# Nanobody edits against ribonuclease P protein subunit p14

The target was ribonuclease P protein subunit p14, isoform X2, from *Scomber*.

Target sequence: MKSDNKKDEPAVFKRVVSKNASPYNYMKVSLVLEDESTRLTAIELKQFIITGLKSLYGEVGAALSFDLLKYDEDTLTAFLRVSSRGLVKLWSSLTLLGFYQNQACAFRVLQVSPFLLALTGNSRDLQLD

Starting nanobody, numbered sequentially along the chain: EVQLQASGGGFVQPGGSLRLSCAASGYNFGTFNMGWFRQAPGKEREFVSAINAGGSGSTYYADSVKGRFTISRDNSKNTVYLQMNSLRAEDTATYYCAPVVRRRGRFRVRSDDYWGQGTQVTVSS

Folding the sequences together gives this model.
Amino acid sequence: MKSDNKKDEPAVFKRVVSKNASPYNYMKVSLVLEDESTRLTAIELKQFIITGLKSLYGEVGAALSFDLLKYDEDTLTAFLRVSSRGLVKLWSSLTLLGFYQNQACAFRVLQVSPFLLALTGNSRDLQLD
Amino acid sequence: EVQLQASGGGFVQPGGSLRLSCAASGYNFGTFNMGWFRQAPGKEREFVSAINAGGSGSTYYADSVKGRFTISRDNSKNTVYLQMNSLRAEDTATYYCAPVVRRRGRFRVRSDDYWGQGTQVTVSS
């Protein structure tokens, strides 16, 4: 039996305060498609994500602002920035997207963080402009 | 159903050039990755070249044709091209175009239903 002393006290409020320090969240995602040769430009990827937002949340969702900070077309791996208020909408829309044009697909959400550098775990892998 | 018509084949001397065309009909031509395959008499059909529909338009070539063949596409005409330069006798084959997929590092036709009649290329003195 684990040592159980759970602090059910207002430590939750402390964590909530720390959470409110960041206006943005960052997502590292990769798009996996049935066809390994299929590629998207940054514009095509962003438009595809917008269709998911529109499908789930209508025109209000299509207006959700997010940024594509870094994108590797060869691995279909992207770093997205979105307001913390928009994170759930963006994440839900990525999870819903299961079909791209004429093939099955899935987004893999690899990491989510209020800090960009946390997404790599290795600053050498992230080339900032 | 996408219908594919390959054309532009013919008889050519070694070292010559030909340009093959593959006209497709269908709503989503611009969304298909397209490729060329060839089949010589008595041999299995083999991959020649492929071009992505999206992205930066990446191209792929079999080792036997790299540097001599160039694939391209014109989505406004629903057409894929294969420019064949420095032709050799071993390039003699029926050439087919088809939508392709890449799985486990290999290009394959998306469905056997896409094999049309092809176009004959004969390279001989």

All structures and effects on binding described here were computed, and none was measured in an experiment.

## Round 1: F32Y

The edit F32Y, in the nanobody's CDR1, was predicted to be advantageous. F32 had rested against target N102, and tyrosine preserved that contact while adding a hydroxyl group. The new hydrogen bond appeared elsewhere, between binder R110 and the same N102. A more polar ring may have suited the surroundings of this asparagine, although Y32 made no hydrogen bond to the target itself. The variant became the baseline.

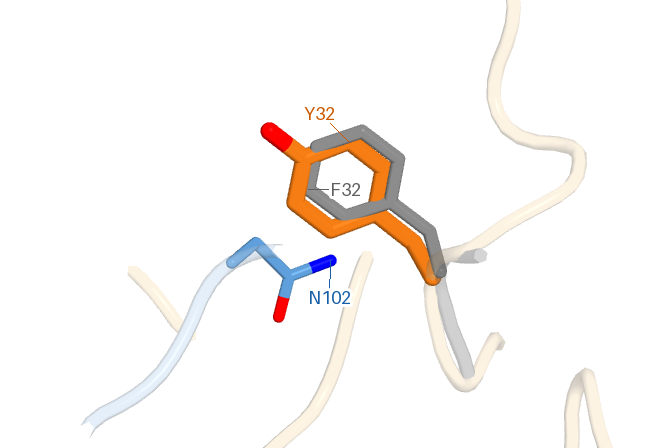
F32Y beside target N102, with the old side chain in gray, the new one in orange and the target in blue. Each close-up shows one of several predicted models, with close polar atoms joined by dashes; only those that persist from model to model count as bonds in the text.

## Round 2: N52M and V100G

Combining N52M in CDR2 with V100G in CDR3 made the modelled interaction much weaker. Binder N52 had formed a hydrogen bond to the backbone of target S37, while binder V100 had only grazed target D35. The variant could not be placed reliably on the target, so its contacts were unknown. Methionine lacks the amide that made the bond, and glycine may have loosened CDR3, but the two effects could not be separated. Neither edit was kept.

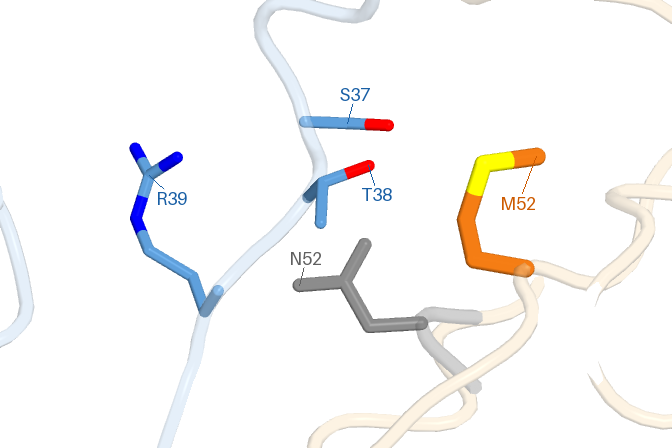
N52M with target S37, T38 and R39.

## Round 3: R110Q

R110Q, made alone in CDR3, was expected to hurt binding. In the baseline, the arginine had hydrogen-bonded to target N102, including its backbone, and with glutamine no dependable binding geometry emerged. Glutamine can also donate hydrogen bonds, but it is shorter and uncharged. The position therefore seemed to need arginine's reach, its charge or both, and R110 stayed.

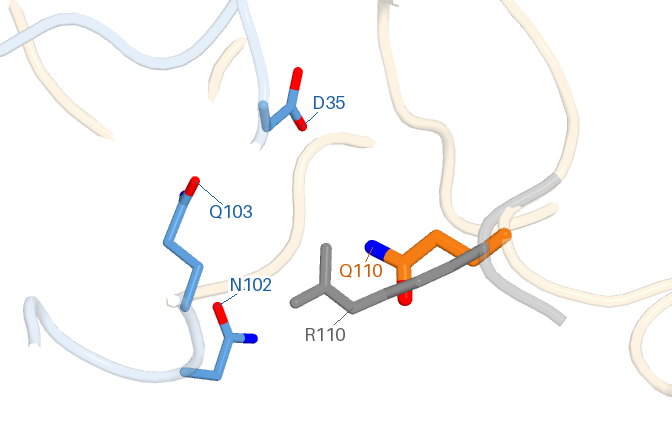
R110Q with target D35, N102 and Q103.

## Round 4: S56K and R102Q

The pair S56K in CDR2 and R102Q in CDR3 was predicted to be severely damaging. Binder S56 had hydrogen-bonded to target E73 through both its backbone and its side chain. Binder R102 had lain along target E36 and S37, with its backbone bonded to D35 and to the backbone of E36.

The variant's placement was too uncertain to read. Lysine might appear a natural partner for E73, but it cannot reproduce the short-range bond of a serine hydroxyl, and glutamine removed a positive charge beside an acidic loop. Either could have contributed, and the baseline was unchanged.

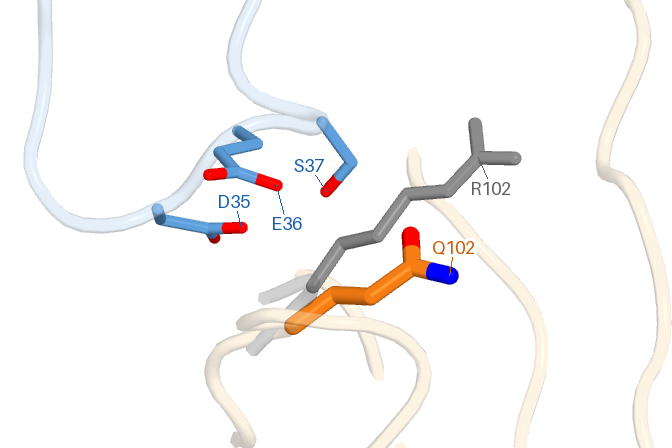
R102Q with target D35, E36 and S37.

## Round 5: S56D and R103Y

With S56D in CDR2 and R103Y in CDR3, the modelled interaction weakened sharply. Binder S56 had been bonded to target E73, and binder R103 had leaned on target E34 and formed a salt bridge with it. No trustworthy complex was obtained. Aspartate would put a negative charge near E73, while tyrosine could not maintain the salt bridge, so each edit offered a plausible explanation. Both were discarded.

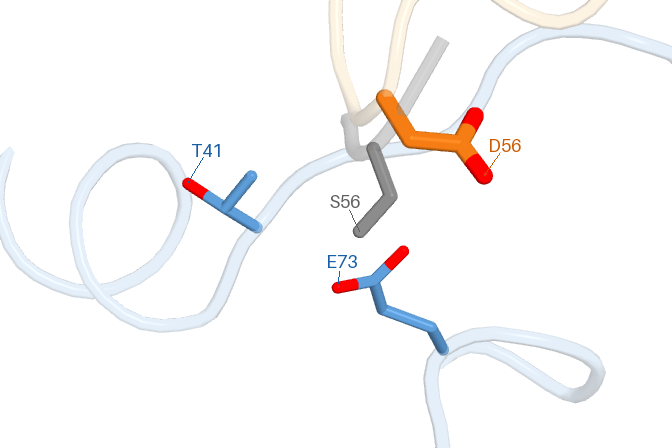
S56D with target T41 and E73.

## Round 6: G55R and R102S

G55R in CDR2, together with R102S in CDR3, was predicted to be damaging. Binder G55 had used its backbone to hydrogen-bond to target E44 and to the backbone of target R39. Arginine retained the E44 bond and added side-chain contact there, but lost the bond to R39. At binder position 102, serine preserved the backbone bonds to target D35 and E36 and the contact with S37, but no longer lay against E36.

Elsewhere, binder N33 lost its hydrogen bond to target S37, and binder S56 lost its bonds to target E73. This suggested that the disturbance spread beyond the edited residues and outweighed the added contact with E44. The pair was not carried forward.

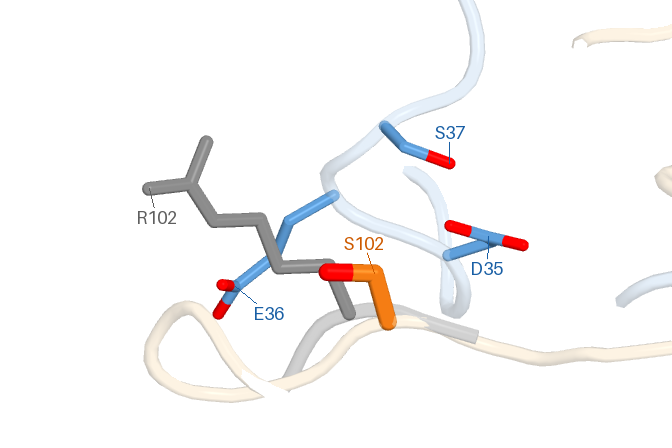
R102S with target D35, E36 and S37.

## Round 7: Y32P and R102Y

Y32P in CDR1 and R102Y in CDR3 were together expected to hurt badly. The original side chains had met different target loops, binder Y32 at target N102 and binder R102 at target E36 and S37. The variant had no well-defined position on the target. Proline removed the aromatic ring and would constrain the CDR1 backbone, while tyrosine replaced a flexible cation with a bulky neutral ring. Their shares of the loss were unknown, and the baseline stood.

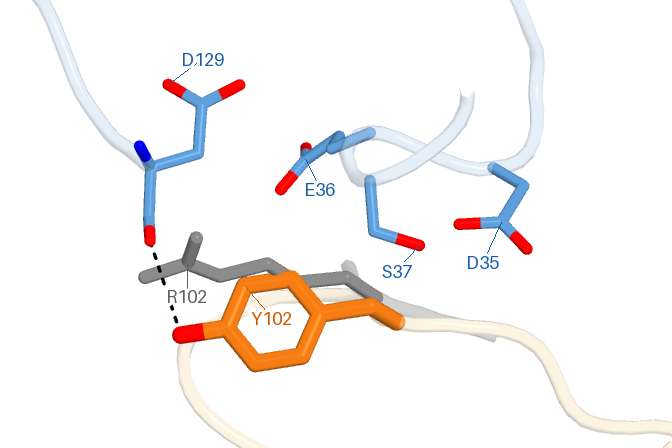
R102Y with target D35, E36, S37 and D129.

## Round 8: N52R and R103S

A much weaker modelled interaction followed from N52R in CDR2 and R103S in CDR3. These edits replaced the asparagine bonded to the backbone of target S37 and the arginine paired with target E34. The new contacts could not be established. Although net charge was unchanged, a long arginine may have fitted poorly at position 52, and serine could not supply the salt bridge at 103. Neither was adopted.

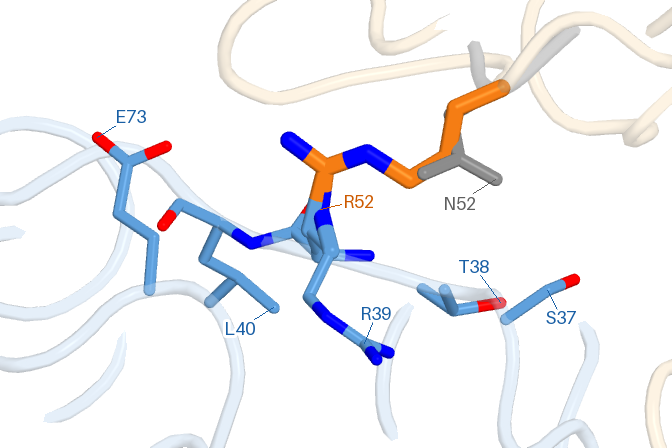
N52R with target S37, T38, R39, L40 and E73.

## Round 9: N52Y

On its own, the CDR2 edit N52Y was predicted to be highly damaging. It removed the amide bonded to the backbone of target S37 and left no credible model of the complex. Here the loss could be assigned to position 52 alone. Tyrosine, like methionine and arginine before it, is larger than asparagine, so all three results were consistent with a need for a compact polar group close to the target backbone. N52 was retained.

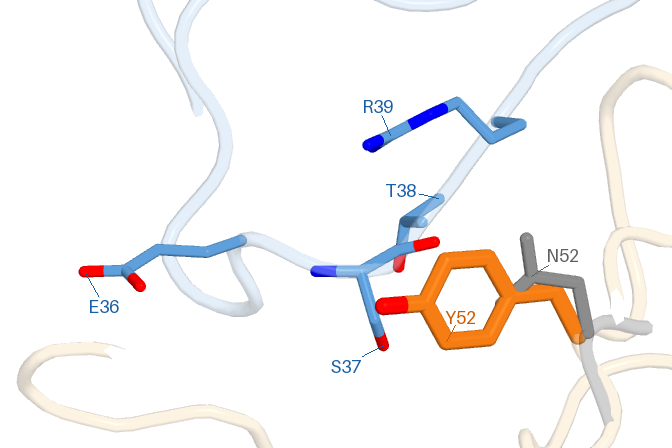
The N52Y variant laid onto the earlier design's pose, with target E36, S37, T38 and R39.

## Round 10: R102E and R103W

The adjacent CDR3 edits R102E and R103W greatly weakened the modelled interaction. The two arginines had run alongside target residues E34 to S37, with binder R103 supplying the salt bridge to E34. How the variant would sit remained unresolved. Removing both positive charges and introducing a negative one probably made the loop a poor partner for target E34, D35 and E36, and tryptophan's bulk may have added to the difficulty. The baseline kept both arginines.

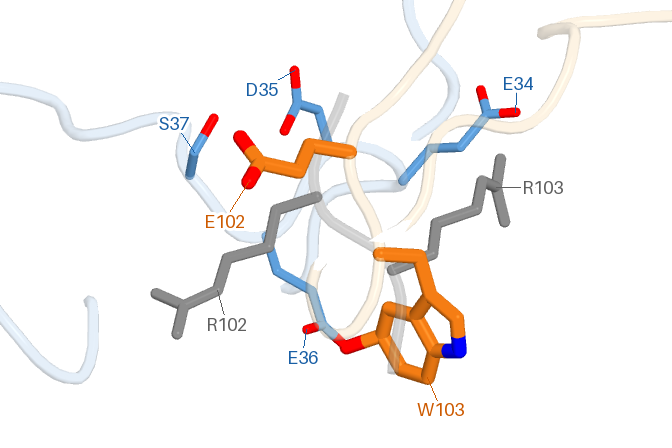
R102E and R103W with target E34, D35, E36 and S37.

## Round 11: S58R and V101I

S58R in CDR2 and V101I in CDR3 were jointly expected to help. Binder S58 had only brushed target R39. Arginine reached target D74 and formed a salt bridge, although it also brought its positive charge close to R39. Binder V101 had rested on target D35, and the slightly larger isoleucine extended that contact to E34.

Both edits thus added contact with acidic residues, and the gains apparently outweighed any repulsion from R39. Neither could be credited separately, and both entered the baseline.

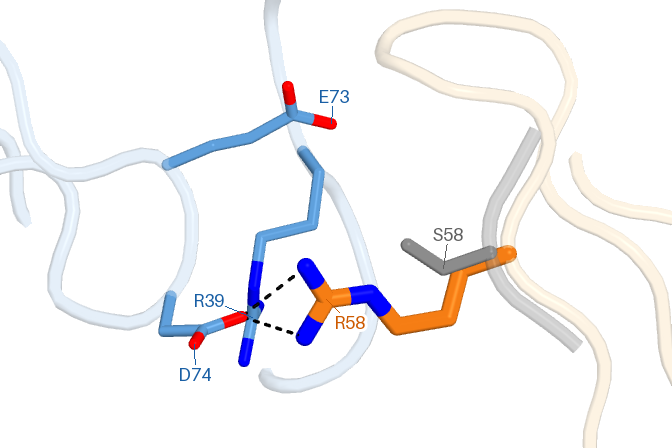
S58R with target R39, E73 and D74.

## Round 12: V100T and D113N

The modelled interaction grew stronger with V100T and D113N, both in CDR3. Threonine made the same glancing contact with target D35 as valine had, and binder position 113 had no persistent target contact before or after. The gains lay in CDR2, where binder N52 now pressed against target T38 and hydrogen-bonded to the backbone of R39.

Contacts at the edited positions did not explain the result. A subtle shift in loop shape, or the removal of a negative charge from a binder facing an acidic surface, may have contributed. Both edits were carried forward.

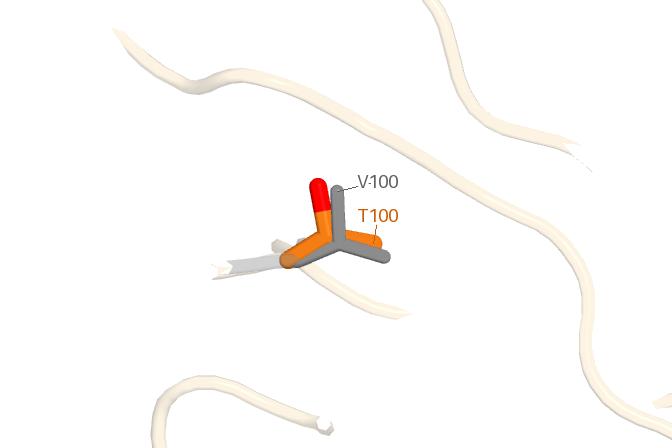
V100T, with no target residue close enough to be drawn.

## Round 13: G54R and F107L

For G54R in CDR2 with F107L in CDR3, the predicted damage was large. Binder G54 had been in marginal contact with target R39 and E44, whereas arginine settled against target E44, Y100 and Q101. Binder F107 had rested on target S37, which the smaller leucine hardly reached. Binder N52 also lost its recently gained contacts with target T38 and R39.

The arginine may have displaced CDR2 while leucine withdrew support from S37, though the pairing left the cause open. The baseline remained as it was.

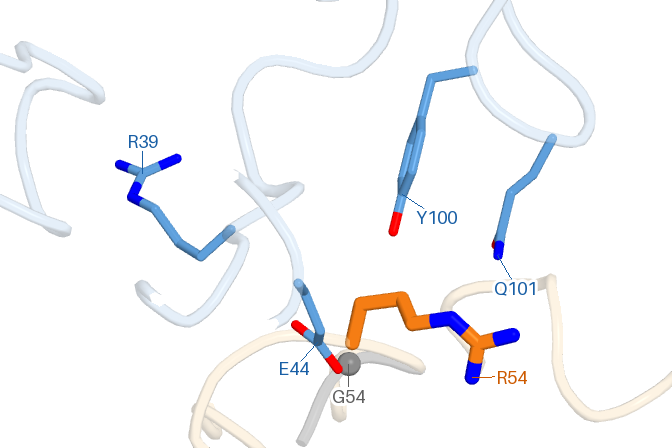
G54R with target R39, E44, Y100 and Q101.

## Round 14: G54V

The single CDR2 edit G54V was expected to hurt. Where glycine had skimmed target R39 and E44, valine also approached target T38, L40, Y100 and Q101, but made firm contact with none of them. Taken with the arginine variant, this suggested that glycine's small size or backbone freedom mattered more than filling the nearby space. G54 was kept.

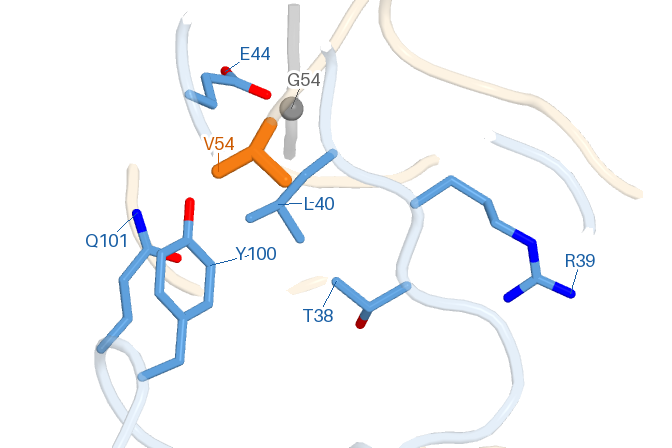
G54V with target T38, R39, L40, E44, Y100 and Q101.

## Round 15: N33F and R102N

N33F in CDR1 and R102N in CDR3 left the modelled interaction far weaker. Binder N33 had hydrogen-bonded to target D35 and T38, and binder R102 had followed the same target loop from D35 to S37. The variant yielded no reliable arrangement of the two proteins. Phenylalanine's side chain cannot make those hydrogen bonds, and asparagine lacks arginine's length and charge, so either edit could have undermined recognition of the loop. Both were set aside.

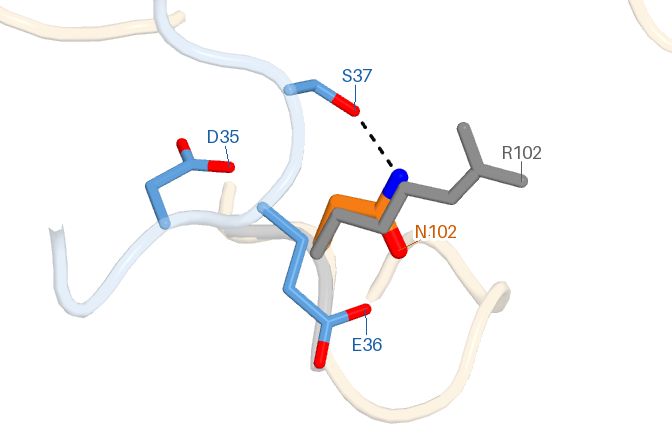
R102N with target D35, E36 and S37.

## The resulting design

The best design was the baseline established in round 12, carrying F32Y, S58R, V100T, V101I and D113N. It was predicted to bind much more strongly than the starting nanobody, with moderate confidence in the modelled interface.

Final sequence: EVQLQASGGGFVQPGGSLRLSCAASGYNFGTYNMGWFRQAPGKEREFVSAINAGGSGRTYYADSVKGRFTISRDNSKNTVYLQMNSLRAEDTATYYCAPTIRRRGRFRVRSDNYWGQGTQVTVSS

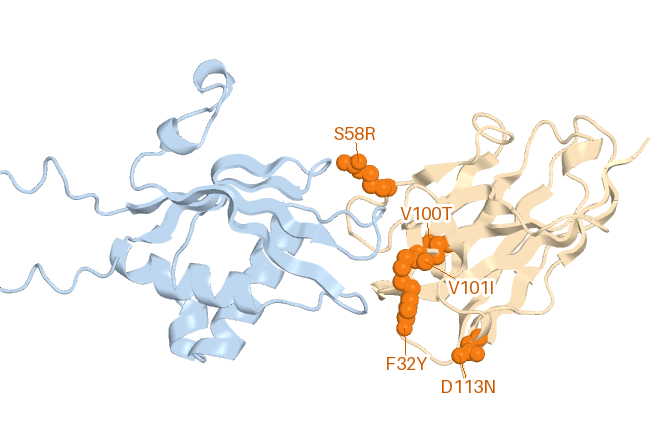
The final complex, with the target in pale blue, the binder in pale orange and side chains that differ from the start as orange spheres.

## What the target wants from a binder

The predictions favored a binder that met the target's E34 to R39 loop with positive charge and closely placed hydrogen bonds. Binder R103 paired with target E34, I101 lay against E34 and D35, and the backbones of R102, R104 and G105 bonded to E36. Arginine appeared preferable at binder position 102, although every replacement there came with a second edit. The compact amides of binder N33 and N52 bonded to the loop, while the rings of Y60 and F107 covered target S37.

Around this core, the models favored tyrosine at binder position 32 and arginine at 110, both facing target N102. In CDR2 they favored glycine at 54 and, less certainly, glycine at 55 and serine at 56. Binder R58 reached both target E73 and D74 in the final model. Threonine at binder position 100 and asparagine at 113 were favored as a pair, without a clear role in direct contact.

The clearest changes to avoid, each tested alone, were a bulky ring at binder position 52, a branched side chain at 54 and glutamine in place of R110. The paired edits also argued against stripping arginines from CDR3, placing acidic side chains opposite the target's carboxylates, or adding bulk where small residues already made hydrogen bonds.